Scientist: The target is an mRNA interferase from Micrococcales, possibly just one domain: MLIARGDVVWVDPGTPRGSAPAVLRPAVVVQEDWLNASDIATVVIVPLTSNLRLGAFPGNVVVPAAATGLEHDSVAVVSQVGPVSRECLEPYPVGRLPPHVMGEISTGIRLVLGV

The starting binder is an antibody Fv: VH: EVQLVESGGGLVQPGGSLRLSCAASGFTISTKALNWVRQAPGKGLEWVGEISGKRYDSTTHYAESVKGRFTISRDDSKNSLYLQMNSLKTEDTAVYYCARFLKLSIPDKNADGRQQPWGQGTTVTVSS VL: DIVMTQTPLSLSVTPGQPASISCKSSQSLLDDEGDNLLNWVLQKPGQSPQRLIYEASNRFSGVPDRFSGSGSGTDFTLKISRVEAEDVGVYYCMQILSFPTFGQGTKLEIK

Co-folded model of the target and the binder:
Amino acid sequence: MLIARGDVVWVDPGTPRGSAPAVLRPAVVVQEDWLNASDIATVVIVPLTSNLRLGAFPGNVVVPAAATGLEHDSVAVVSQVGPVSRECLEPYPVGRLPPHVMGEISTGIRLVLGV
Amino acid sequence: EVQLVESGGGLVQPGGSLRLSCAASGFTISTKALNWVRQAPGKGLEWVGEISGKRYDSTTHYAESVKGRFTISRDDSKNSLYLQMNSLKTEDTAVYYCARFLKLSIPDKNADGRQQPWGQGTTVTVSS
Amino acid sequence: DIVMTQTPLSLSVTPGQPASISCKSSQSLLDDEGDNLLNWVLQKPGQSPQRLIYEASNRFSGVPDRFSGSGSGTDFTLKISRVEAEDVGVYYCMQILSFPTFGQGTKLEIK
């Protein structure tokens, strides 16, 4: 699957432990495209949540539904930036964030990582 | 698009064996939890078993009615799920489906059906 | 195992009238995020099962808005506000909090 920085994707990073169900979660690809074009096995993402109260946390970004292509407004939870296996991405793309939203997310990542 | 297609059903005598296949397209099965479900003629739906994703050692679980007789496996190179059925009984006669069952953390009508395929089924008849 | 109990097991409904199906689980279907992991499935005559409702109250894409799901914990309801001829079939509730289990089914017929 071809992916790009700013893509909104569905991720299944979990699997049932015993009887628990697998959970699909939406996320934003924040990995640079020169890595996306490589054969690296992981993709760095920031998860999206419908818990809009998390938008008040420093660095988090409220993202309107129109920007994500999701049905509901969401929050990019930048403190949860991290890798997932490329195989855990669902093949169905949702959308791609506009550059100004990606800029806000990038600023939030720098804030929470101290870089 | 995401699809699951079952095959390998047929007529078999009691005590016999049969292997069902479920071919996946549009997604990679190795990381997914997948399920077999069956429906006997004129009866309700019955869960048969599941296999977890490779990251969780592809652990399998079975309904009591089939435990010890049925084995779920997958072949990542063929992107296919299998149900090996041994010591078949007449009560194993059913249409067998493979399916993916998920929770969505955020409800979304564009994603809900596309990521949870349910196959069309393959028929197994166990009869003398 | 989580036991799912449906009532009634059979319904005959005049076209245009409402229908209601109850599903009770032997234990709470709330997960650690507060979501009810209860789905509804319809099997029309001669067809494979098709998905109707997920997580108690969310309609799957393509499902008419005359179908609605409600309930929480152990008690769930599927309602059809105005039954149409195409709604004939068997309705199952199922849970995915644990290894999946199904209710017995409720057969809906037009009278």
């Amino acid at each position: 699957m071809l992916i790009a920085r700013g893509d909104v994707v569905w991720v299944d990073p979990g699997t049932p432990r015993g009887s628990a169900p697998a959970v699909l979660r939406p996320a934003v690809v924040v990995q640079e495209d020169w890595l996306n074009a490589s054969d690296i096995a992981t993709v760095v993402i920031v998860p999206l949540t419908s818990n809009l109260r998390l938008g008040a946390f420093p660095g988090n970004v409220v993202v309107p539904a129109a920007a994500t292509g999701l049905e509901h407004d969401s929050v990019a939870v930048v403190s949860q930036v991290g890798p997932v296996s490329r195989e855990c991405l669902e093949p169905y793309p949702v959308g791609r964030l506009p550059p100004h939203v990606m800029g806000e997310i990038s600023t939030g990542i720098r804030l929470v990582l101290g870089v | 698009e995401v699809q699951l297609v079952e095959s390998g059903g047929g007529l078999v005598q009691p005590g016999g064996s049969l292997r069902l296949s479920c071919a996946a397209s549009g997604f990679t099965i190795s990381t997914k939890a997948l399920n077999w479900v069956r429906q006997a003629p004129g009866k309700g739906l019955e869960w048969v078993g599941e296999i977890s994703g490779k990251r969780y050692d592809s652990t399998t679980h079975y309904a009591e009615s089939v435990k010890g007789r049925f084995t779920i496996s997958r072949d990542d190179s063929k992107n296919s799920l299998y149900l090996q059925m041994n010591s078949l009984k007449t009560e194993d006669t059913a249409v067998y489906y493979c399916a993916r069952f998920l929770k969505l953390s955020i409800p979304d009508k564009n994603a809900d059906g596309r990521q949870q395929p349910w196959g069309q089924g393959t028929t197994v008849t166990v009869s003398s | 195992d989580i036991v799912m109990t449906q009532t009634p097991l059979s319904l005959s409904v005049t076209p245009g009238q409402p229908a209601s199906i109850s599903c009770k689980s032997s234990q709470s279907l709330l997960d650690d995020e507060g979501d009810n992991l209860l789905n509804w499935v319809l099997q029309k005559p001669g067809q494979s099962p098709q998905r109707l409702i997920y997580e108690a109250s969310n309609r799957f894409s393509g499902v008419p808005d005359r179908f609605s799901g409600s309930g929480s914990g152990t008690d769930f309801t599927l309602k059809i506000s105005r039954v149409e001829a195409e709604d004939v079939g068997v309705y199952y509730c199922m849970q995915i909090l644990s290894f999946p289990t199904f209710g017995q089914g409720t057969k809906l017929e037009i009278k």

Where does it sit?

Colleague: Its third heavy-chain loop pairs with the target strand around A22 to L24, reaching W10 and E71, while other contacts cover acidic E87 and E90. Binder residues carry H: or L: for heavy or light chain, numbered sequentially along each; target residues have no prefix. Every structure and outcome here is a prediction, with no measurement behind it.

Scientist: With the start as the reference, what about G to L at position H:53 and S to P at H:105? H:G53 has no steady contact; H:S105 hydrogen-bonds to L24's backbone and rests against R25.

Colleague: Predicted binding is greatly reduced, and no reliable pose emerges. Proline lacks a backbone NH, so it may break the strand pairing, though the leucine could also contribute.

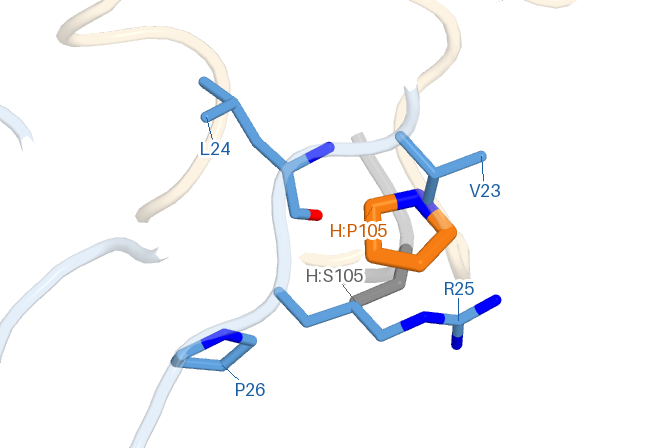
S to P at H:105, overlaid on the reference pose near V23 to P26, with the old side chain gray, the new orange and target residues blue. Throughout, dashed lines are the polar contacts of just the one model drawn; the text goes by what most predictions agree on, which may be fewer bonds.

Scientist: And G to Y at position H:53 with R to S at H:100? H:R100 forms salt bridges with D12 and E90.

Colleague: Predicted affinity is far lower, with the binder's placement uncertain. Serine cannot supply that positive charge, and H:53 may lack room for a large side chain.

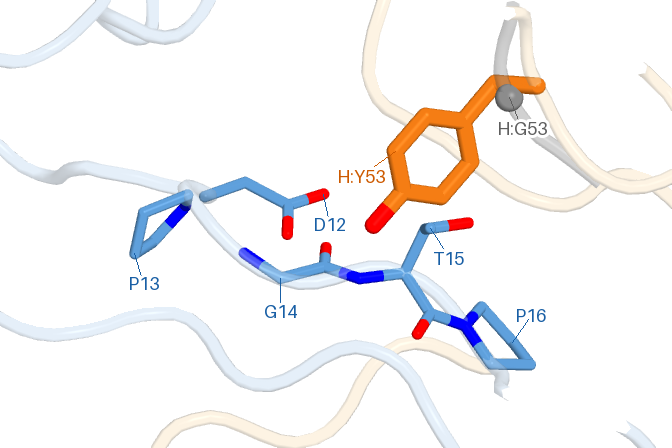
G to Y at H:53, overlaid on the reference pose near D12 to P16.

Scientist: Take S to D at position H:105, the L24 partner, and L to Y at L:97, which grazes S19, A20 and P21.

Colleague: That is predicted to be very damaging, and leaves no dependable structure. Burying a charge against the target's backbone may be costly.

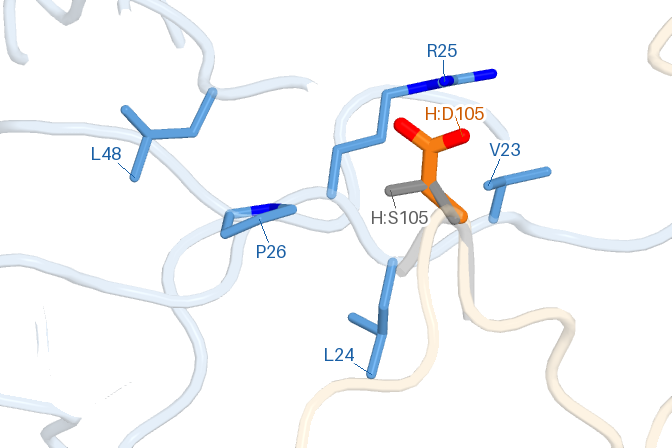
S to D at H:105, overlaid on the reference pose near L24, R25 and L48.

Scientist: What of I to T at position L:96 and S to G at L:98? They only brush P21 and S19, respectively.

Colleague: Predicted binding falls sharply, with no trustworthy pose. Such faint contacts do not explain it.

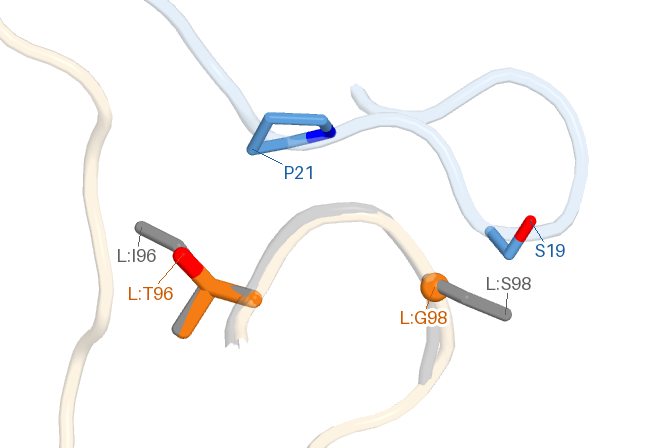
I to T at L:96 and S to G at L:98, overlaid on the reference pose near S19 and P21.

Scientist: How about K to F at position H:32 and N to I at H:110? H:K32 bonds to E87's backbone and pairs with E90; H:N110 skims G69.

Colleague: Predicted affinity is much lower, and the pose is unresolved. Removing a positive charge from the acidic patch is a plausible cause.

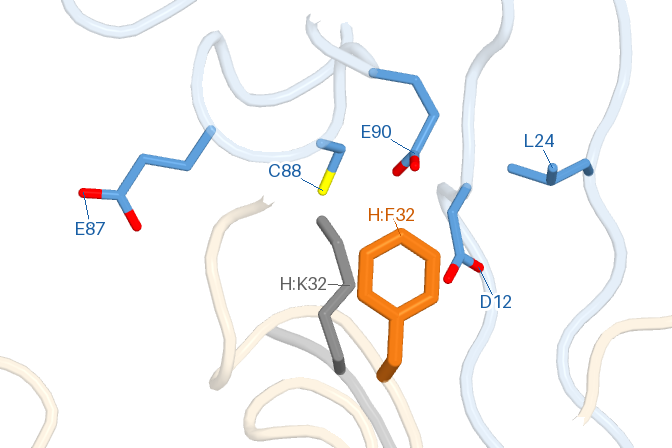
K to F at H:32, overlaid on the reference pose near D12, E87 and E90.

Scientist: Consider R to F at position H:55 and D to I at H:108. H:R55 grazes P13 and C88. H:D108 contacts W10 and L70 and bonds to E71's backbone, near its negative side chain.

Colleague: Predicted binding is improved, and this becomes the reference. H:F55 rests on C88 and H:I108 on W10, while the backbone bond to E71 passes from H:K109 to H:P107. Relieved charge repulsion and added nonpolar contact may both help.

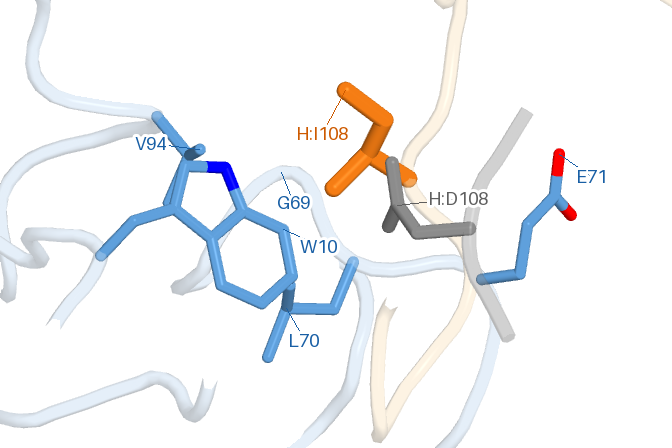
D to I at H:108, beside W10, L70 and E71.

Scientist: And L to W at position H:104 with P to K at H:107? H:L104 lies against W10 and L24; H:P107 contacts E71 and H72.

Colleague: The pair is predicted to be highly damaging. Tryptophan keeps both partners, and lysine keeps E71 but loses H72. Extra bulk or lost proline rigidity could unsettle the loop.

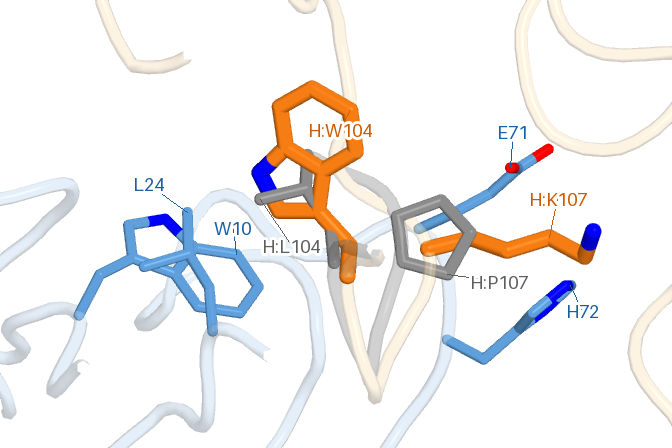
L to W at H:104 and P to K at H:107, with W10, L24, E71 and H72.

Scientist: What about T to G at position H:31 and L to G at H:102? H:T31 bonds to E87's backbone; H:L102 covers A22 and L24.

Colleague: Predicted affinity is lower. H:G31 makes a backbone bond with G14 instead, and H:G102 scarcely reaches A22. Lost hydrophobic contact probably matters.

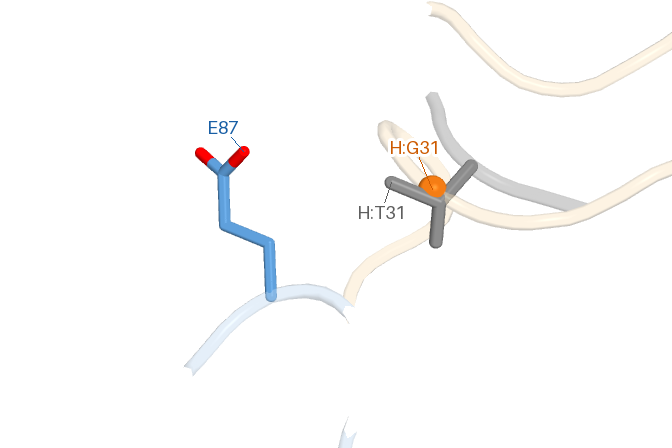
T to G at H:31, beside E87.

Scientist: Take R to I at position H:114 and S to N at L:98. In this reference, H:R114 leans on Y92 and L:S98 hydrogen-bonds to S19.

Colleague: Predicted binding is reduced. Isoleucine shifts to W10 and L24, H:Q115 leaves L24, and asparagine loses the S19 bond. The new contacts apparently do not repay those losses.

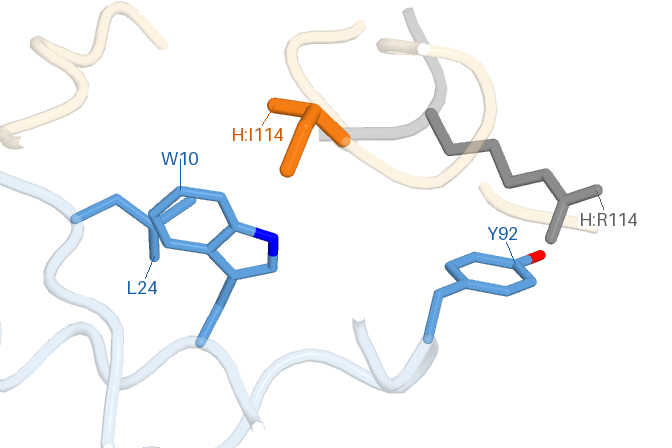
R to I at H:114, with W10, L24 and Y92.

Scientist: How do S to I at position H:105 and R to K at H:114 fare? The old residues meet L24 and R25, and Y92, respectively.

Colleague: Predicted affinity is far lower. Isoleucine retains the backbone pairing and touches V23, R25 and P26, but has no hydroxyl for L24; lysine hardly reaches Y92. Either loss could matter.

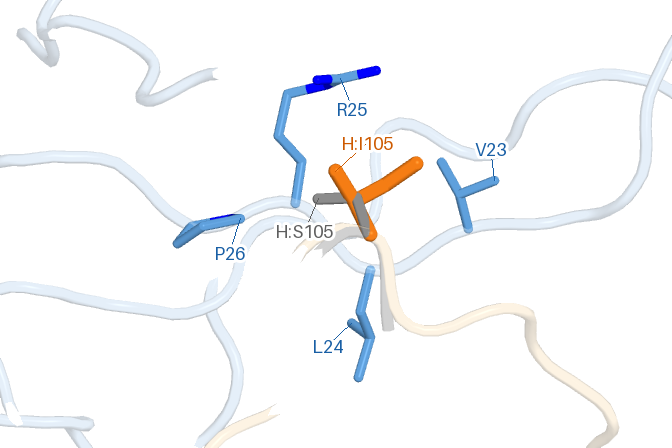
S to I at H:105, along V23 to P26.

Scientist: And K to G at position H:103 with I to T at H:106? H:K103 pairs with the A22 and L24 backbones and lies on V23. H:I106 nestles among P26, T49, S50, L70 and H72.

Colleague: Predicted binding is greatly reduced. Glycine keeps the pairing but loses V23, threonine retains only P26 and L70, and H:S105 loses a bond to L24. Backbone pairing seems to need side-chain support.

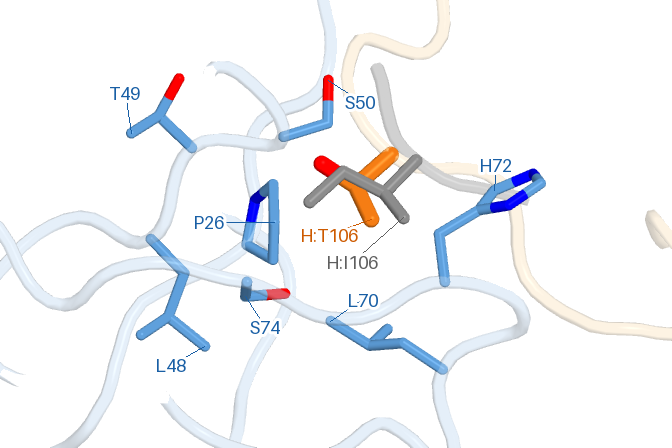
I to T at H:106, among P26, T49, S50, L70 and H72.

Scientist: What of I to A at position H:108 and F to N at L:99? They rest on W10 and S19, respectively.

Colleague: This is predicted to be advantageous and becomes the reference. Alanine only brushes W10 and G69 to E71, asparagine grazes G18, and L:I96 settles against P21. The contacts offer no clear explanation.

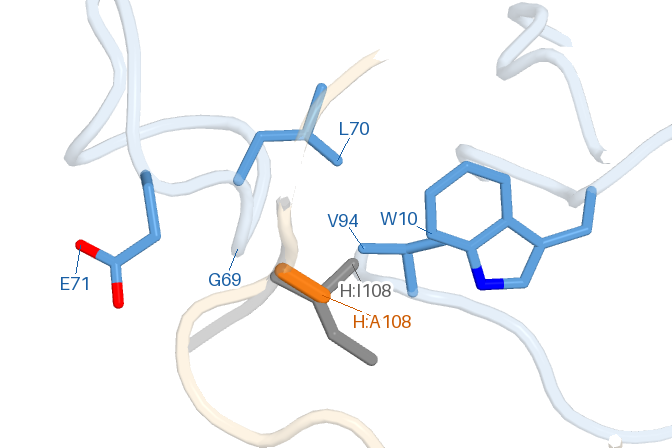
I to A at H:108, near W10 and G69 to E71.

Scientist: Consider E to W at position H:50, which skims G18, and S to W at H:105, beside L24 and R25.

Colleague: Predicted affinity is lower. H:W50 meets T15 and G18, while H:W105 keeps the backbone pairing and covers V23, R25 and P26. Losing the serine hydroxyl and the salt bridge from L:E33 to R25 may outweigh that.

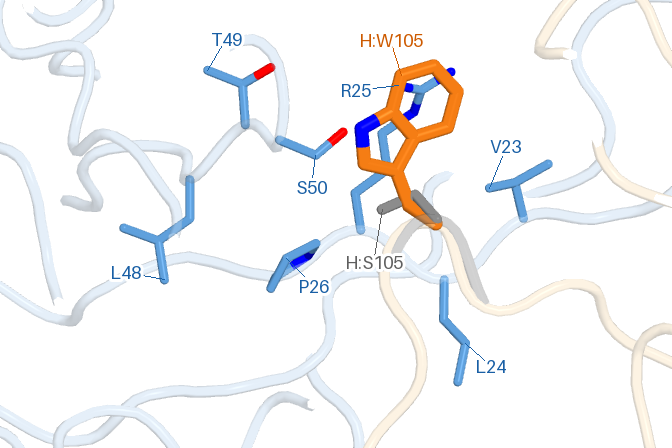
S to W at H:105, near V23 to P26 and L48 to S50.

Scientist: How about T to K at position H:31, bonded to E87's backbone, and I to L at L:96, against P21?

Colleague: That is predicted to be severely damaging. H:K31 gains a salt bridge with E87 as H:K54 loses its own; L:L96 keeps P21, but L:L37 loses it. The lysines may compete, though that hardly explains so large a drop.

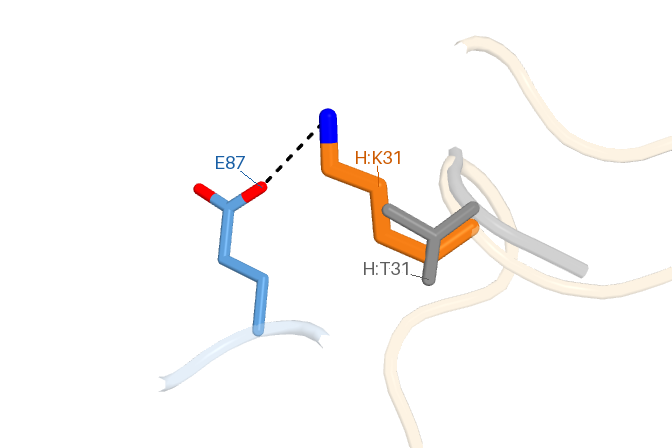
T to K at H:31, beside E87.

Scientist: And T to A at position H:31, that same E87 partner, with A to P at H:108, which brushes W10?

Colleague: Predicted affinity is higher, making this the reference. Alanine rests on E87, proline on W10, and H:S30 regains a hydrogen bond to E87. Proline may steady the loop, but neither change is tested alone.

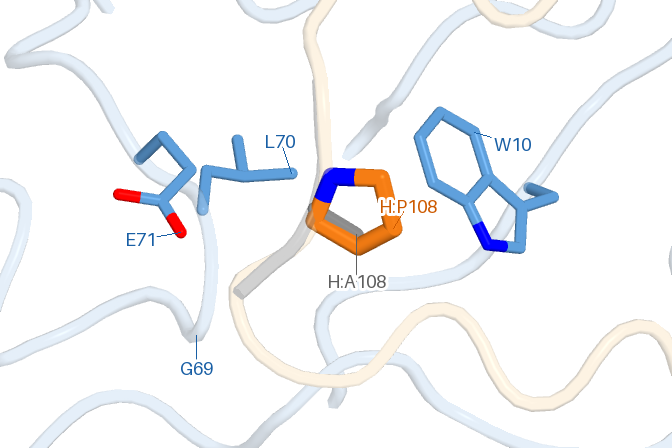
A to P at H:108, near W10 and G69 to E71.

Scientist: Which design is best overall?

Colleague: That one, with far higher predicted affinity than the start and a confidently modelled interface. It carries H:A31, H:F55, H:P108 and L:N99: VH: EVQLVESGGGLVQPGGSLRLSCAASGFTISAKALNWVRQAPGKGLEWVGEISGKFYDSTTHYAESVKGRFTISRDDSKNSLYLQMNSLKTEDTAVYYCARFLKLSIPPKNADGRQQPWGQGTTVTVSS VL: DIVMTQTPLSLSVTPGQPASISCKSSQSLLDDEGDNLLNWVLQKPGQSPQRLIYEASNRFSGVPDRFSGSGSGTDFTLKISRVEAEDVGVYYCMQILSNPTFGQGTKLEIK

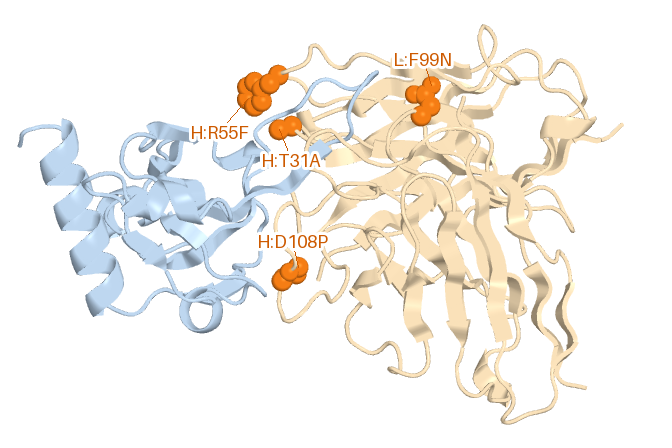
The final complex, with the target pale blue, the binder pale orange and side chains differing from the start as orange spheres.

Scientist: What does this target want from a binder?

Colleague: Since the changes come in pairs, single-position lessons are inferences. The predictions favor backbone pairing with A22 and L24 through H:K103 and H:S105, supported by aliphatic side chains at H:102, H:104 and H:106. They favor positive charges at H:32, H:54 and H:100 facing E87 and E90, arginine at H:114 against Y92, alanine at H:31, phenylalanine at H:55, and prolines at H:107 and H:108. They argue against replacing H:S105, enlarging H:53 or H:104, adding lysine at H:31, or placing an acid beside E71.